# Editing a minibinder against a Rhodothermus thiol-specific antioxidant protein

The binder covered a surface made mostly of loops, with short stretches of helix and strand among them. Tryptophan, proline and isoleucine side chains offered nonpolar patches there, alongside glutamates and backbone groups available for hydrogen bonding. The target was a Rhodothermus protein of the alkyl hydroperoxide reductase / thiol-specific antioxidant / Mal allergen family, and the binder was a three-helix design of 65 residues. All structures and binding outcomes here were computed predictions, with nothing measured.

Target sequence: MRHWINWTAPVLLTGSLLLIGCRPKAPEQATASEQVPLSGVDEIKPPRPAPDFEAPGLDGAPFRLSAHRGSVILLNFWATWCLPCRTEIPDLIALQRELGDRGLLVVGVSTDEEGAEVVAPFVKNFKINYPVVLDDGSVSEAYGGVWALPTTVVIDRAGRIRYEIIGIFPTKEMRPRLEALLDESAS

Starting binder: RFNFTREQRREFRRKWSEAYYLYIVLREGSEDKLRELYEFVERNFTPSERRAFYDLFRRILRGAQ

Predicted starting complex, target first:
Amino acid sequence: MRHWINWTAPVLLTGSLLLIGCRPKAPEQATASEQVPLSGVDEIKPPRPAPDFEAPGLDGAPFRLSAHRGSVILLNFWATWCLPCRTEIPDLIALQRELGDRGLLVVGVSTDEEGAEVVAPFVKNFKINYPVVLDDGSVSEAYGGVWALPTTVVIDRAGRIRYEIIGIFPTKEMRPRLEALLDESAS
Amino acid sequence: RFNFTREQRREFRRKWSEAYYLYIVLREGSEDKLRELYEFVERNFTPSERRAFYDLFRRILRGAQ
């Protein structure tokens, strides 16, 4: 598939709304075997300070973002019921395992309204190896509402937002970018 | 940035994640679930919020190339 934008020609969906001349339609299936990114990676330029927050972890200890200045942080907004979120968890576990000693910290921000009752057994079952904190809505609001799951905010060692990824985290595409961030101020 | 009530945000997150999974991830897309998502957007978003949503969705699809 070369280009969704060539779908500007009306299909079934464009006949409904004037504002949707570029509305996406179902992807063409003719070349199904290619590996394509399934997310919107947005590089934030200029970098912005990441909003600080404090939220409870699953072990009862509070997590404060600013206490982890010096790490490259993947702030991953998710929920236990979110299927695409579940799909990326193994890759996030692998990133934490492989890059943690270099200063990478994955932080799972659960948006589950039921809180720890639902999240704690899920984390145990999936063997999640990174901190998971509970968002009562305030962390989401600090980050612009976070209306799509999963969403991952990439924060550099100085506490600045460098990337926002809406959709499944594209590990292969992002790995060299994460390594570049880990090399900043790493001296 | 979207100006949601808590209930609207919860509903949108569920519709988004379901449509995204079926349509973008599995490529088995039910037009019904995509239509439900677009109907929510048309019902609940301001014109500027709709444009922001469609621009984002287009970026995600462009990244699939």
């Amino acid at each position: 598939m070369r280009h969704w934008i060539n779908w500007t020609a009306p299909v079934l969906l464009t006949g409904s709304l004037l504002l949707i001349g570029c509305r996406p339609k179902a992807p063409e299936q003719a070349t199904a075997s290619e590996q394509v990114p399934l997310s919107g990676v947005d590089e934030i330029k200029p970098p912005r300070p990441a909003p600080d927050f404090e939220a409870p972890g699953l072990d009862g200890a509070p997590f404060r973002l600013s206490a982890h200045r010096g790490s490259v942080i993947l702030l991953n907004f998710w929920a236990t019921w979110c299927l695409p979120c579940r799909t990326e968890i193994p890759d996030l576990i692998a990133l934490q395992r492989e890059l943690g000693d270099r200063g990478l910290l994955v932080v799972g921000v659960s948006t589950d309204e039921e809180g720890a009752e639902v999240v704690a057994p899920f984390v145990k079952n999936f063997k999640i190896n990174y901190p998971v904190v509970l968002d009562d809505g305030s962390v989401s609001e600090a980050y612009g509402g976070v209306w799509a799951l999963p969403t991952t905010v990439v924060i550099d060692r100085a506490g600045r937002i460098r990337y926002e990824i809406i959709g499944i985290f594209p590990t292969k595409e992002m790995r060299p970018r994460l390594e570049a961030l880990l090399d900043e101020s790493a001296s | 940035r979207f100006n949601f009530t808590r209930e609207q945000r919860r509903e949108f997150r569920r519709k988004w994640s379901e449509a995204y999974y079926l349509y973008i991830v599995l490529r088995e897309g039910s037009e019904d679930k995509l239509r439900e998502l677009y109907e929510f957007v048309e019902r609940n978003f301001t014109p500027s919020e709709r444009r922001a949503f469609y621009d984002l969705f287009r970026r995600i699809l462009r990244g699939a190339q």

At the start, the binder's first helix ran past target E113, W147, P84 and I168. Its third helix met target W147, I166, S39 and P24, while its second reached target R23 and P24. Each step applied one or two binder edits to the running best, initially this design, and was judged against it.

## Step 1: Y20->I and L61->H

With Y20->I in helix 1 and L61->H in helix 3, the design ranked worse. Y20 had rested against target P84, G167 and I168 and hydrogen-bonded to the backbone of target L38 and I168. Isoleucine, lacking the ring and hydroxyl, kept only the packing with P84 and I168. H61 gave up leucine's contact with target P24, and the binder moved. Either loss could have mattered, and both edits were dropped.

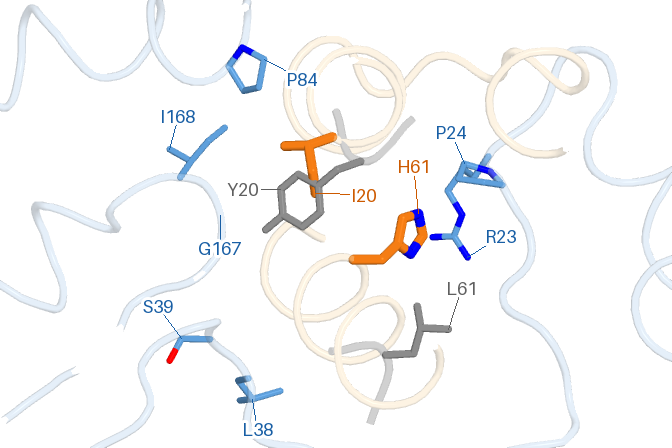
Y20->I and L61->H, with old side chains in gray, new ones in orange and target residues, including P24, L38, P84 and I168, in blue. Each close-up shows one of several predicted models, with close polar atoms joined by dashes; the text counts only contacts that most of the models share.

## Step 2: R13->I

Predicted affinity was lower after R13->I in helix 1. Arginine had lain against target T111, W147 and L149 while hydrogen-bonding to target S140 and the backbone of G145 and V146. Isoleucine found nonpolar partners in target W81, W147 and L149, but its side chain could form no hydrogen bonds. Packing alone apparently could not replace that polar network, so R13 stayed.

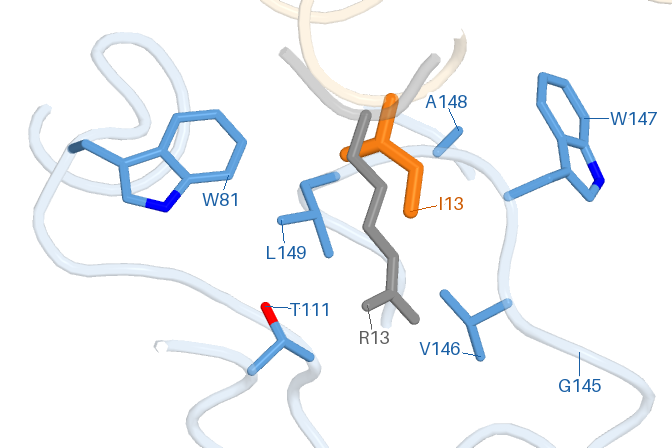
R13->I among target W81, T111, G145, V146, W147 and L149.

## Step 3: I60->W

The calculation disfavored I60->W in helix 3. Isoleucine had touched target S39, and tryptophan extended that contact to target G40 and I166. The wider contact did not explain the decline, although an accompanying change in pose suggested that the bulky ring was hard to accommodate. The edit was discarded.

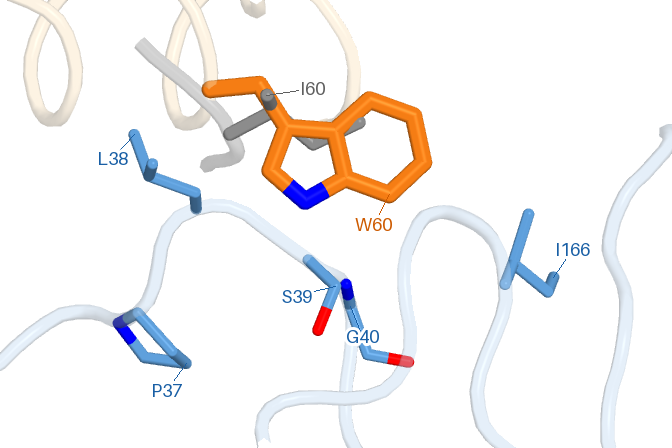
I60->W near target S39, G40 and I166, with the old binder laid onto the new pose.

## Step 4: R58->N

R58->N in helix 3 left the ranking about where it was. Arginine had only grazed target C22 and P24, and in an altered pose asparagine came just as lightly against target M1 and R2. Neither side chain had a firm partner, and the starting design remained the running best.

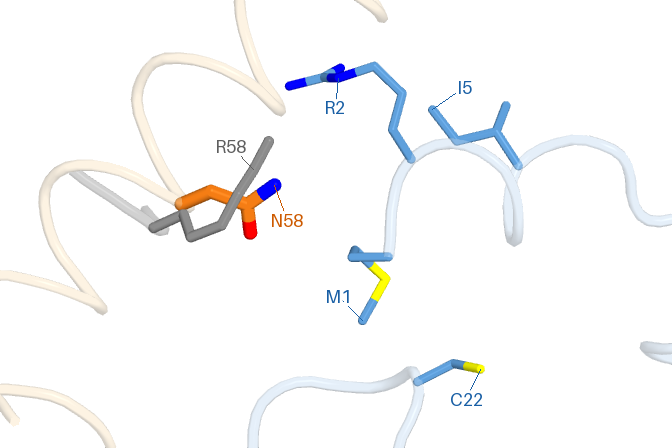
R58->N with target M1, R2, I5 and C22.

## Step 5: E42->D

Predicted affinity was essentially unchanged by E42->D in helix 2. Glutamate had made no lasting contact, whereas the shorter aspartate formed a salt bridge with target R23. Meanwhile, binder W16 lost its packing against target I166. The changes may have offset each other, or the bridge may have been worth little, as is common for charge pairs exposed to water. The edit was not kept.

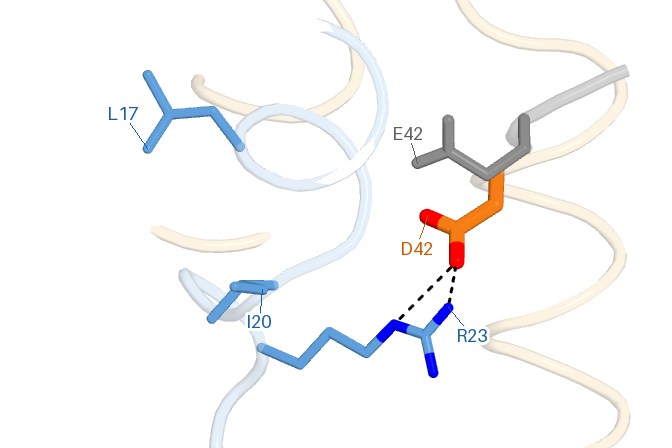
E42->D beside target L17, I20 and R23.

## Step 6: K15->L and L56->T

The design carrying K15->L in helix 1 and L56->T in helix 3 ranked better and became the running best. Position 15 had no consistent target partner before or after, and T56 met target W147 and I166 as leucine had. Elsewhere, binder R9 gained packing against target G145, and binder R14 lost it against target W81. These contacts gave no clear reason for the gain, and neither edit could be credited alone.

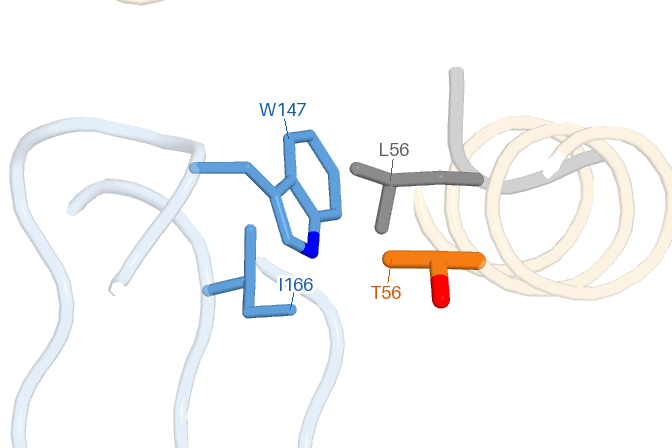
L56->T next to target W147 and I166.

## Step 7: R27->I and I60->Y

Together, R27->I in the loop after helix 1 and I60->Y in helix 3 ranked far worse. In the running best, R27 had brushed target A30, S33, V36 and L38, and I60 had sat against target S39. The edited binder could not be placed reliably, so its contacts were unknown. A poor fit for large aromatic rings at position 60 would agree with step 3, but the loop edit might also have been responsible. Both were rejected.

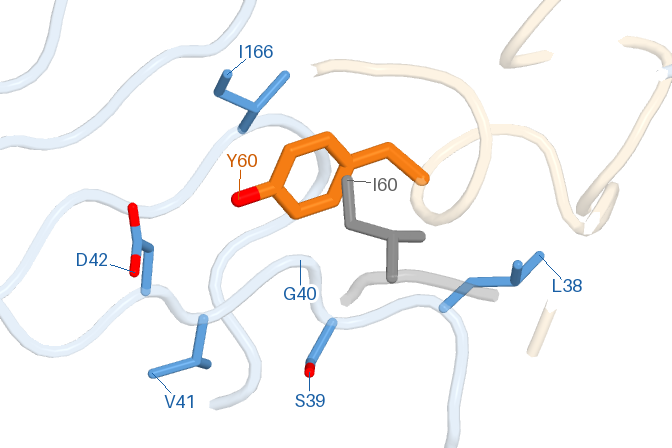
I60->Y with target L38, S39, G40, V41, D42 and I166.

## Step 8: R1->G and R13->K

R1->G at the binder's amino terminus and R13->K in helix 1 were strongly disfavored. R1 had contacted target G144, and R13 had held its hydrogen bonds to target S140, G145 and V146. No trustworthy pose emerged for the variant. Lysine preserved the charge but lacked arginine's flat, branched set of hydrogen-bond donors, a plausible cause given step 2. The effect of G1 could not be separated out, and both arginines stayed.

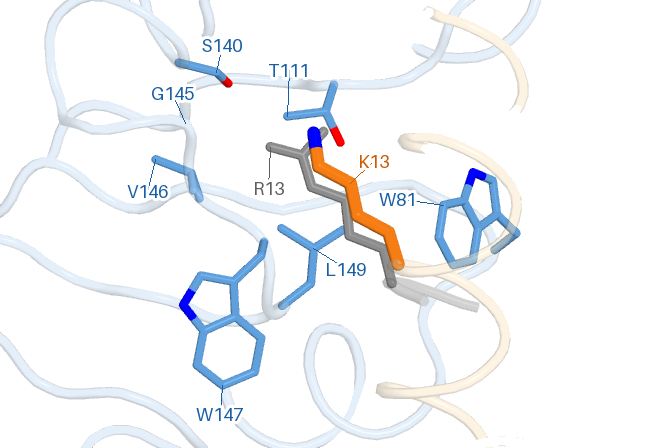
R13->K among target T111, S140, G145, V146, W147 and L149.

## Step 9: R50->Y

R50->Y in helix 3 lowered predicted affinity and was set aside. Neither arginine nor tyrosine engaged the target persistently, yet the binder settled differently. Direct contacts did not account for the result.

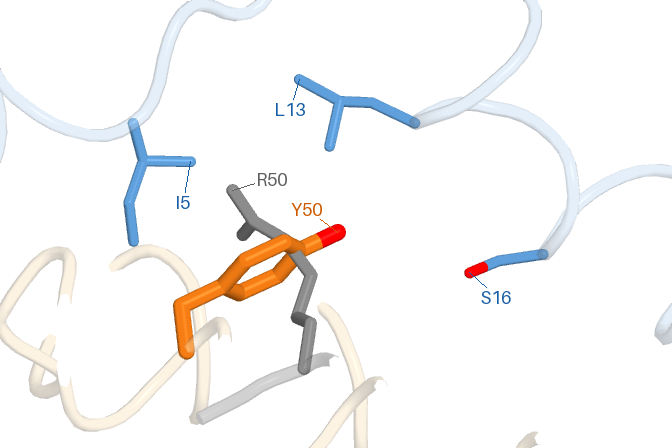
R50->Y with target I5, L13 and S16.

## Step 10: F53->K and A64->L

The ranking hardly moved with F53->K and A64->L, both in helix 3. Lysine gave up phenylalanine's contact with target W147, and leucine lost alanine's faint contacts with target S33, P37 and L38. As the binder repositioned, its R14 regained target W81 and its W16 lost a hydrogen bond to the backbone of target L149. The F53 contact and that bond thus seemed dispensable in this variant. The running best was unchanged.

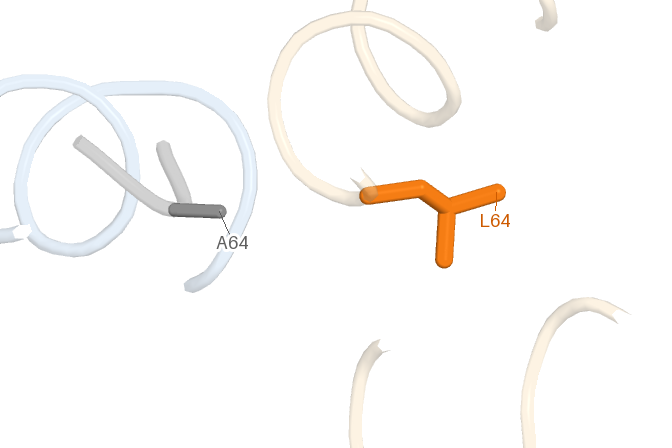
A64->L, with the old binder laid onto the new pose and no target residue near enough to draw.

## Step 11: R62->A

The calculation was indifferent to R62->A near the end of helix 3. Neither residue had a regular partner on the target, which probably explained why removing a long, charged side chain mattered so little. R62 was retained.

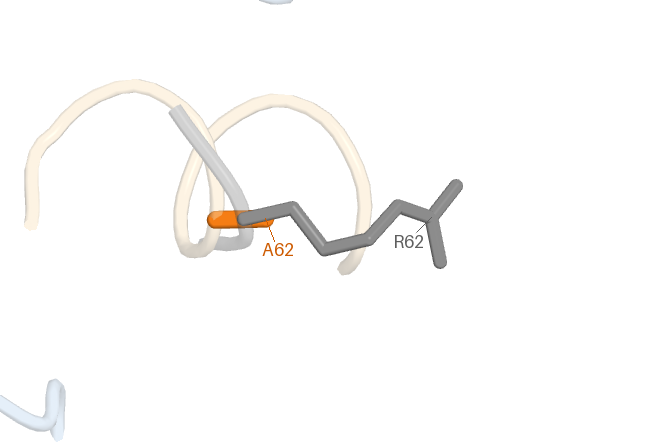
R62->A, with the old binder superimposed on the new pose and no target residue in drawing range.

## Step 12: W16->F

Predicted affinity was higher with W16->F in helix 1. Tryptophan had nestled against target W147, A148 and I166 and hydrogen-bonded to the backbone of target L149. Phenylalanine kept the same nonpolar partners in an adjusted pose but, without a ring NH, lost the bond. The smaller ring may have seated well enough to outweigh that loss. F16 joined L15 and T56 in the running best.

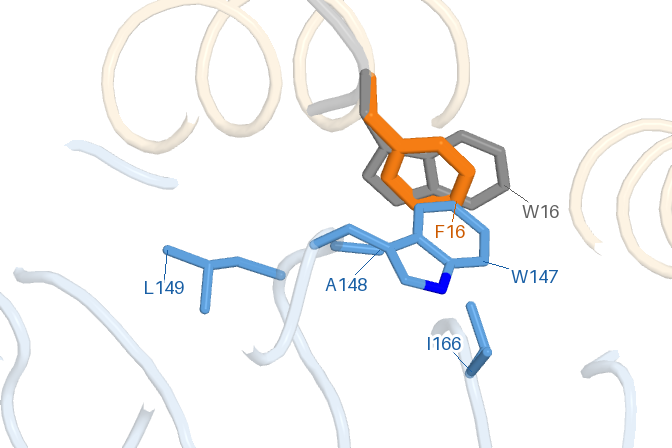
W16->F against target W147, A148, L149 and I166.

## Step 13: R6->H

R6->H, early in helix 1, ranked level with the running best. Arginine had only skimmed target E113, while histidine hydrogen-bonded to it. However, binder R10 lost its packing against that same glutamate, so the edit appeared to trade one interaction for another. It was not carried forward.

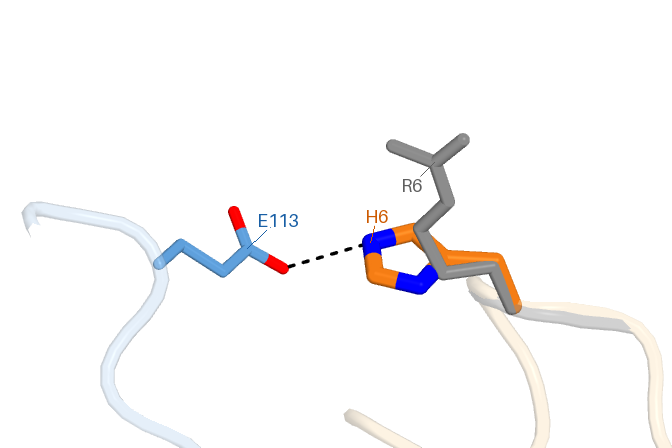
R6->H beside target E113, with the old binder laid onto the new pose.

## Step 14: R62->E

Reversing a charge in helix 3 with R62->E made no appreciable difference to predicted affinity. Glutamate, like arginine, found no stable target contact, although the pose changed and binder R14 picked up target W81. Together with step 11, this suggested that charge at position 62 mattered little. The edit was left out.

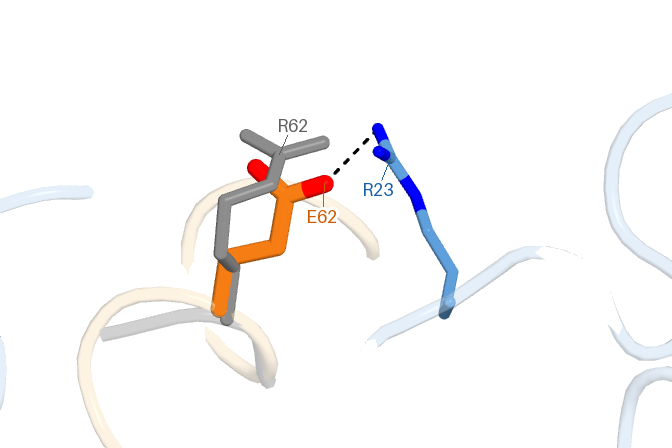
R62->E with target R23, the old binder overlaid on the new pose.

## Step 15: R58->N

Applied to a binder that now carried L15, F16 and T56, R58->N was favored by the calculation and entered the running best. Position 58 held no lasting target contact with either side chain. The binder moved, however, and neighboring R59 formed backbone-mediated hydrogen bonds with target S39. The benefit may therefore have been indirect. Since the same edit had been neutral in step 4, it seemed to depend on the edits adopted in between.

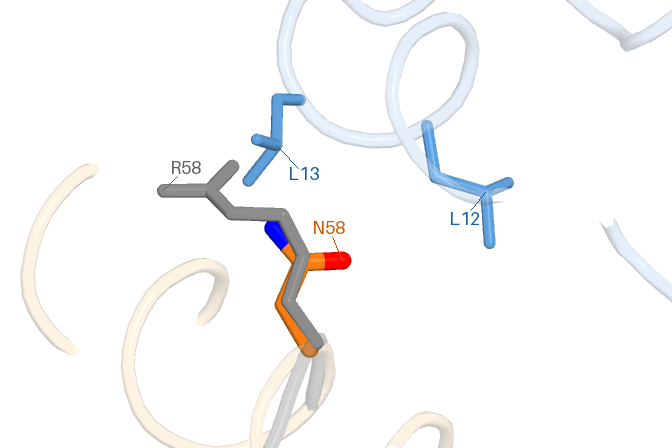
R58->N with target L12 and L13, the old binder laid onto the new pose.

## Step 16: F12->Y and R27->Q

Predicted affinity fell sharply with F12->Y in helix 1 and R27->Q in the following loop. Tyrosine kept phenylalanine's contact with target W147 and added target A148, while glutamine lost a marginal contact with target P24. In the resulting pose, binder R9 gained a hydrogen bond to the backbone of target G145, but binder R59 lost its bonds to target S39. An awkwardly placed hydroxyl or the removal of R27 could have been responsible, and neither edit was kept.

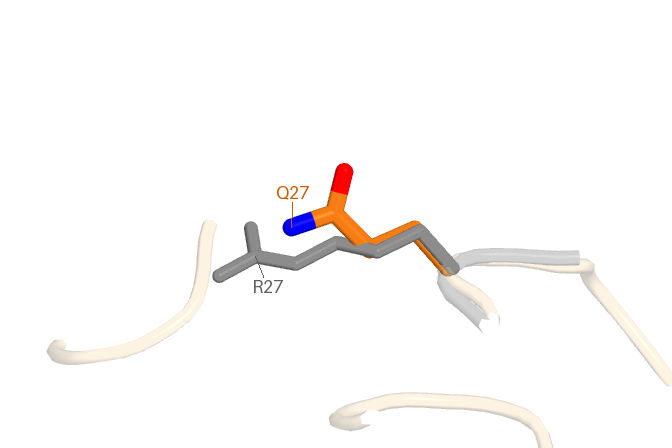
R27->Q, with the old binder laid onto the new pose and no target residue close enough to show.

## The design with K15->L, W16->F, L56->T and R58->N

The overall best was the design from step 15. It ranked far better than the start, and its interface was predicted with confidence.

Final binder: RFNFTREQRREFRRLFSEAYYLYIVLREGSEDKLRELYEFVERNFTPSERRAFYDTFNRILRGAQ

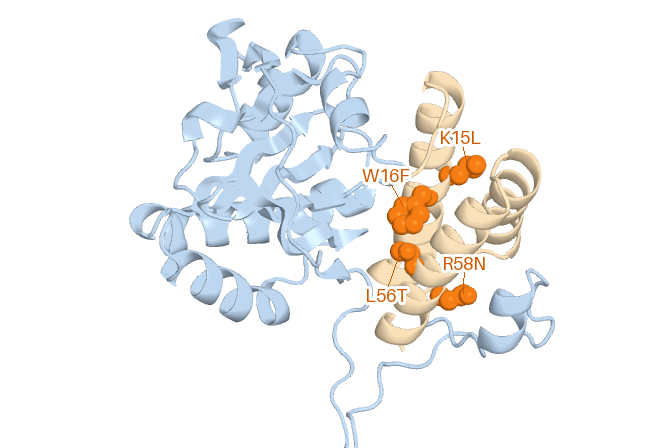
The whole final complex, with the target in pale blue, the binder in pale orange and side chains that differ from the start as orange spheres.

## What the predictions favored against this target

The predictions favored a largely aromatic cluster around target W147, supplied by binder F2, F4, F12, F16 and F53 together with T56. Phenylalanine was preferred to tryptophan at position 16, while F53 appeared replaceable. Farther along helix 1, S17, Y20 and Y21 covered target P84, with Y20 also hydrogen-bonding to the backbone of target I168.

The polar side of the modelled interface rested on arginines. Binder R13 bonded to target S140 and the backbone of G145 and V146, while binder R9 and R10 paired with target E141 and E113, respectively. In helix 3, R59 engaged target S39, and the aliphatic I60 fitted against target G40 and I166.

The calculation argued against replacing R13, putting a large aromatic at position 60 or introducing tyrosine at position 50. Edits to F12, Y20, R27, L61 and R1 also appeared in disfavored designs, though only in pairs, which left their individual roles uncertain. Extra contacts alone did not reliably raise predicted affinity. The favored approach was to preserve the arginine network, fit ring size to the nonpolar patch and judge peripheral edits in the context of the whole binder.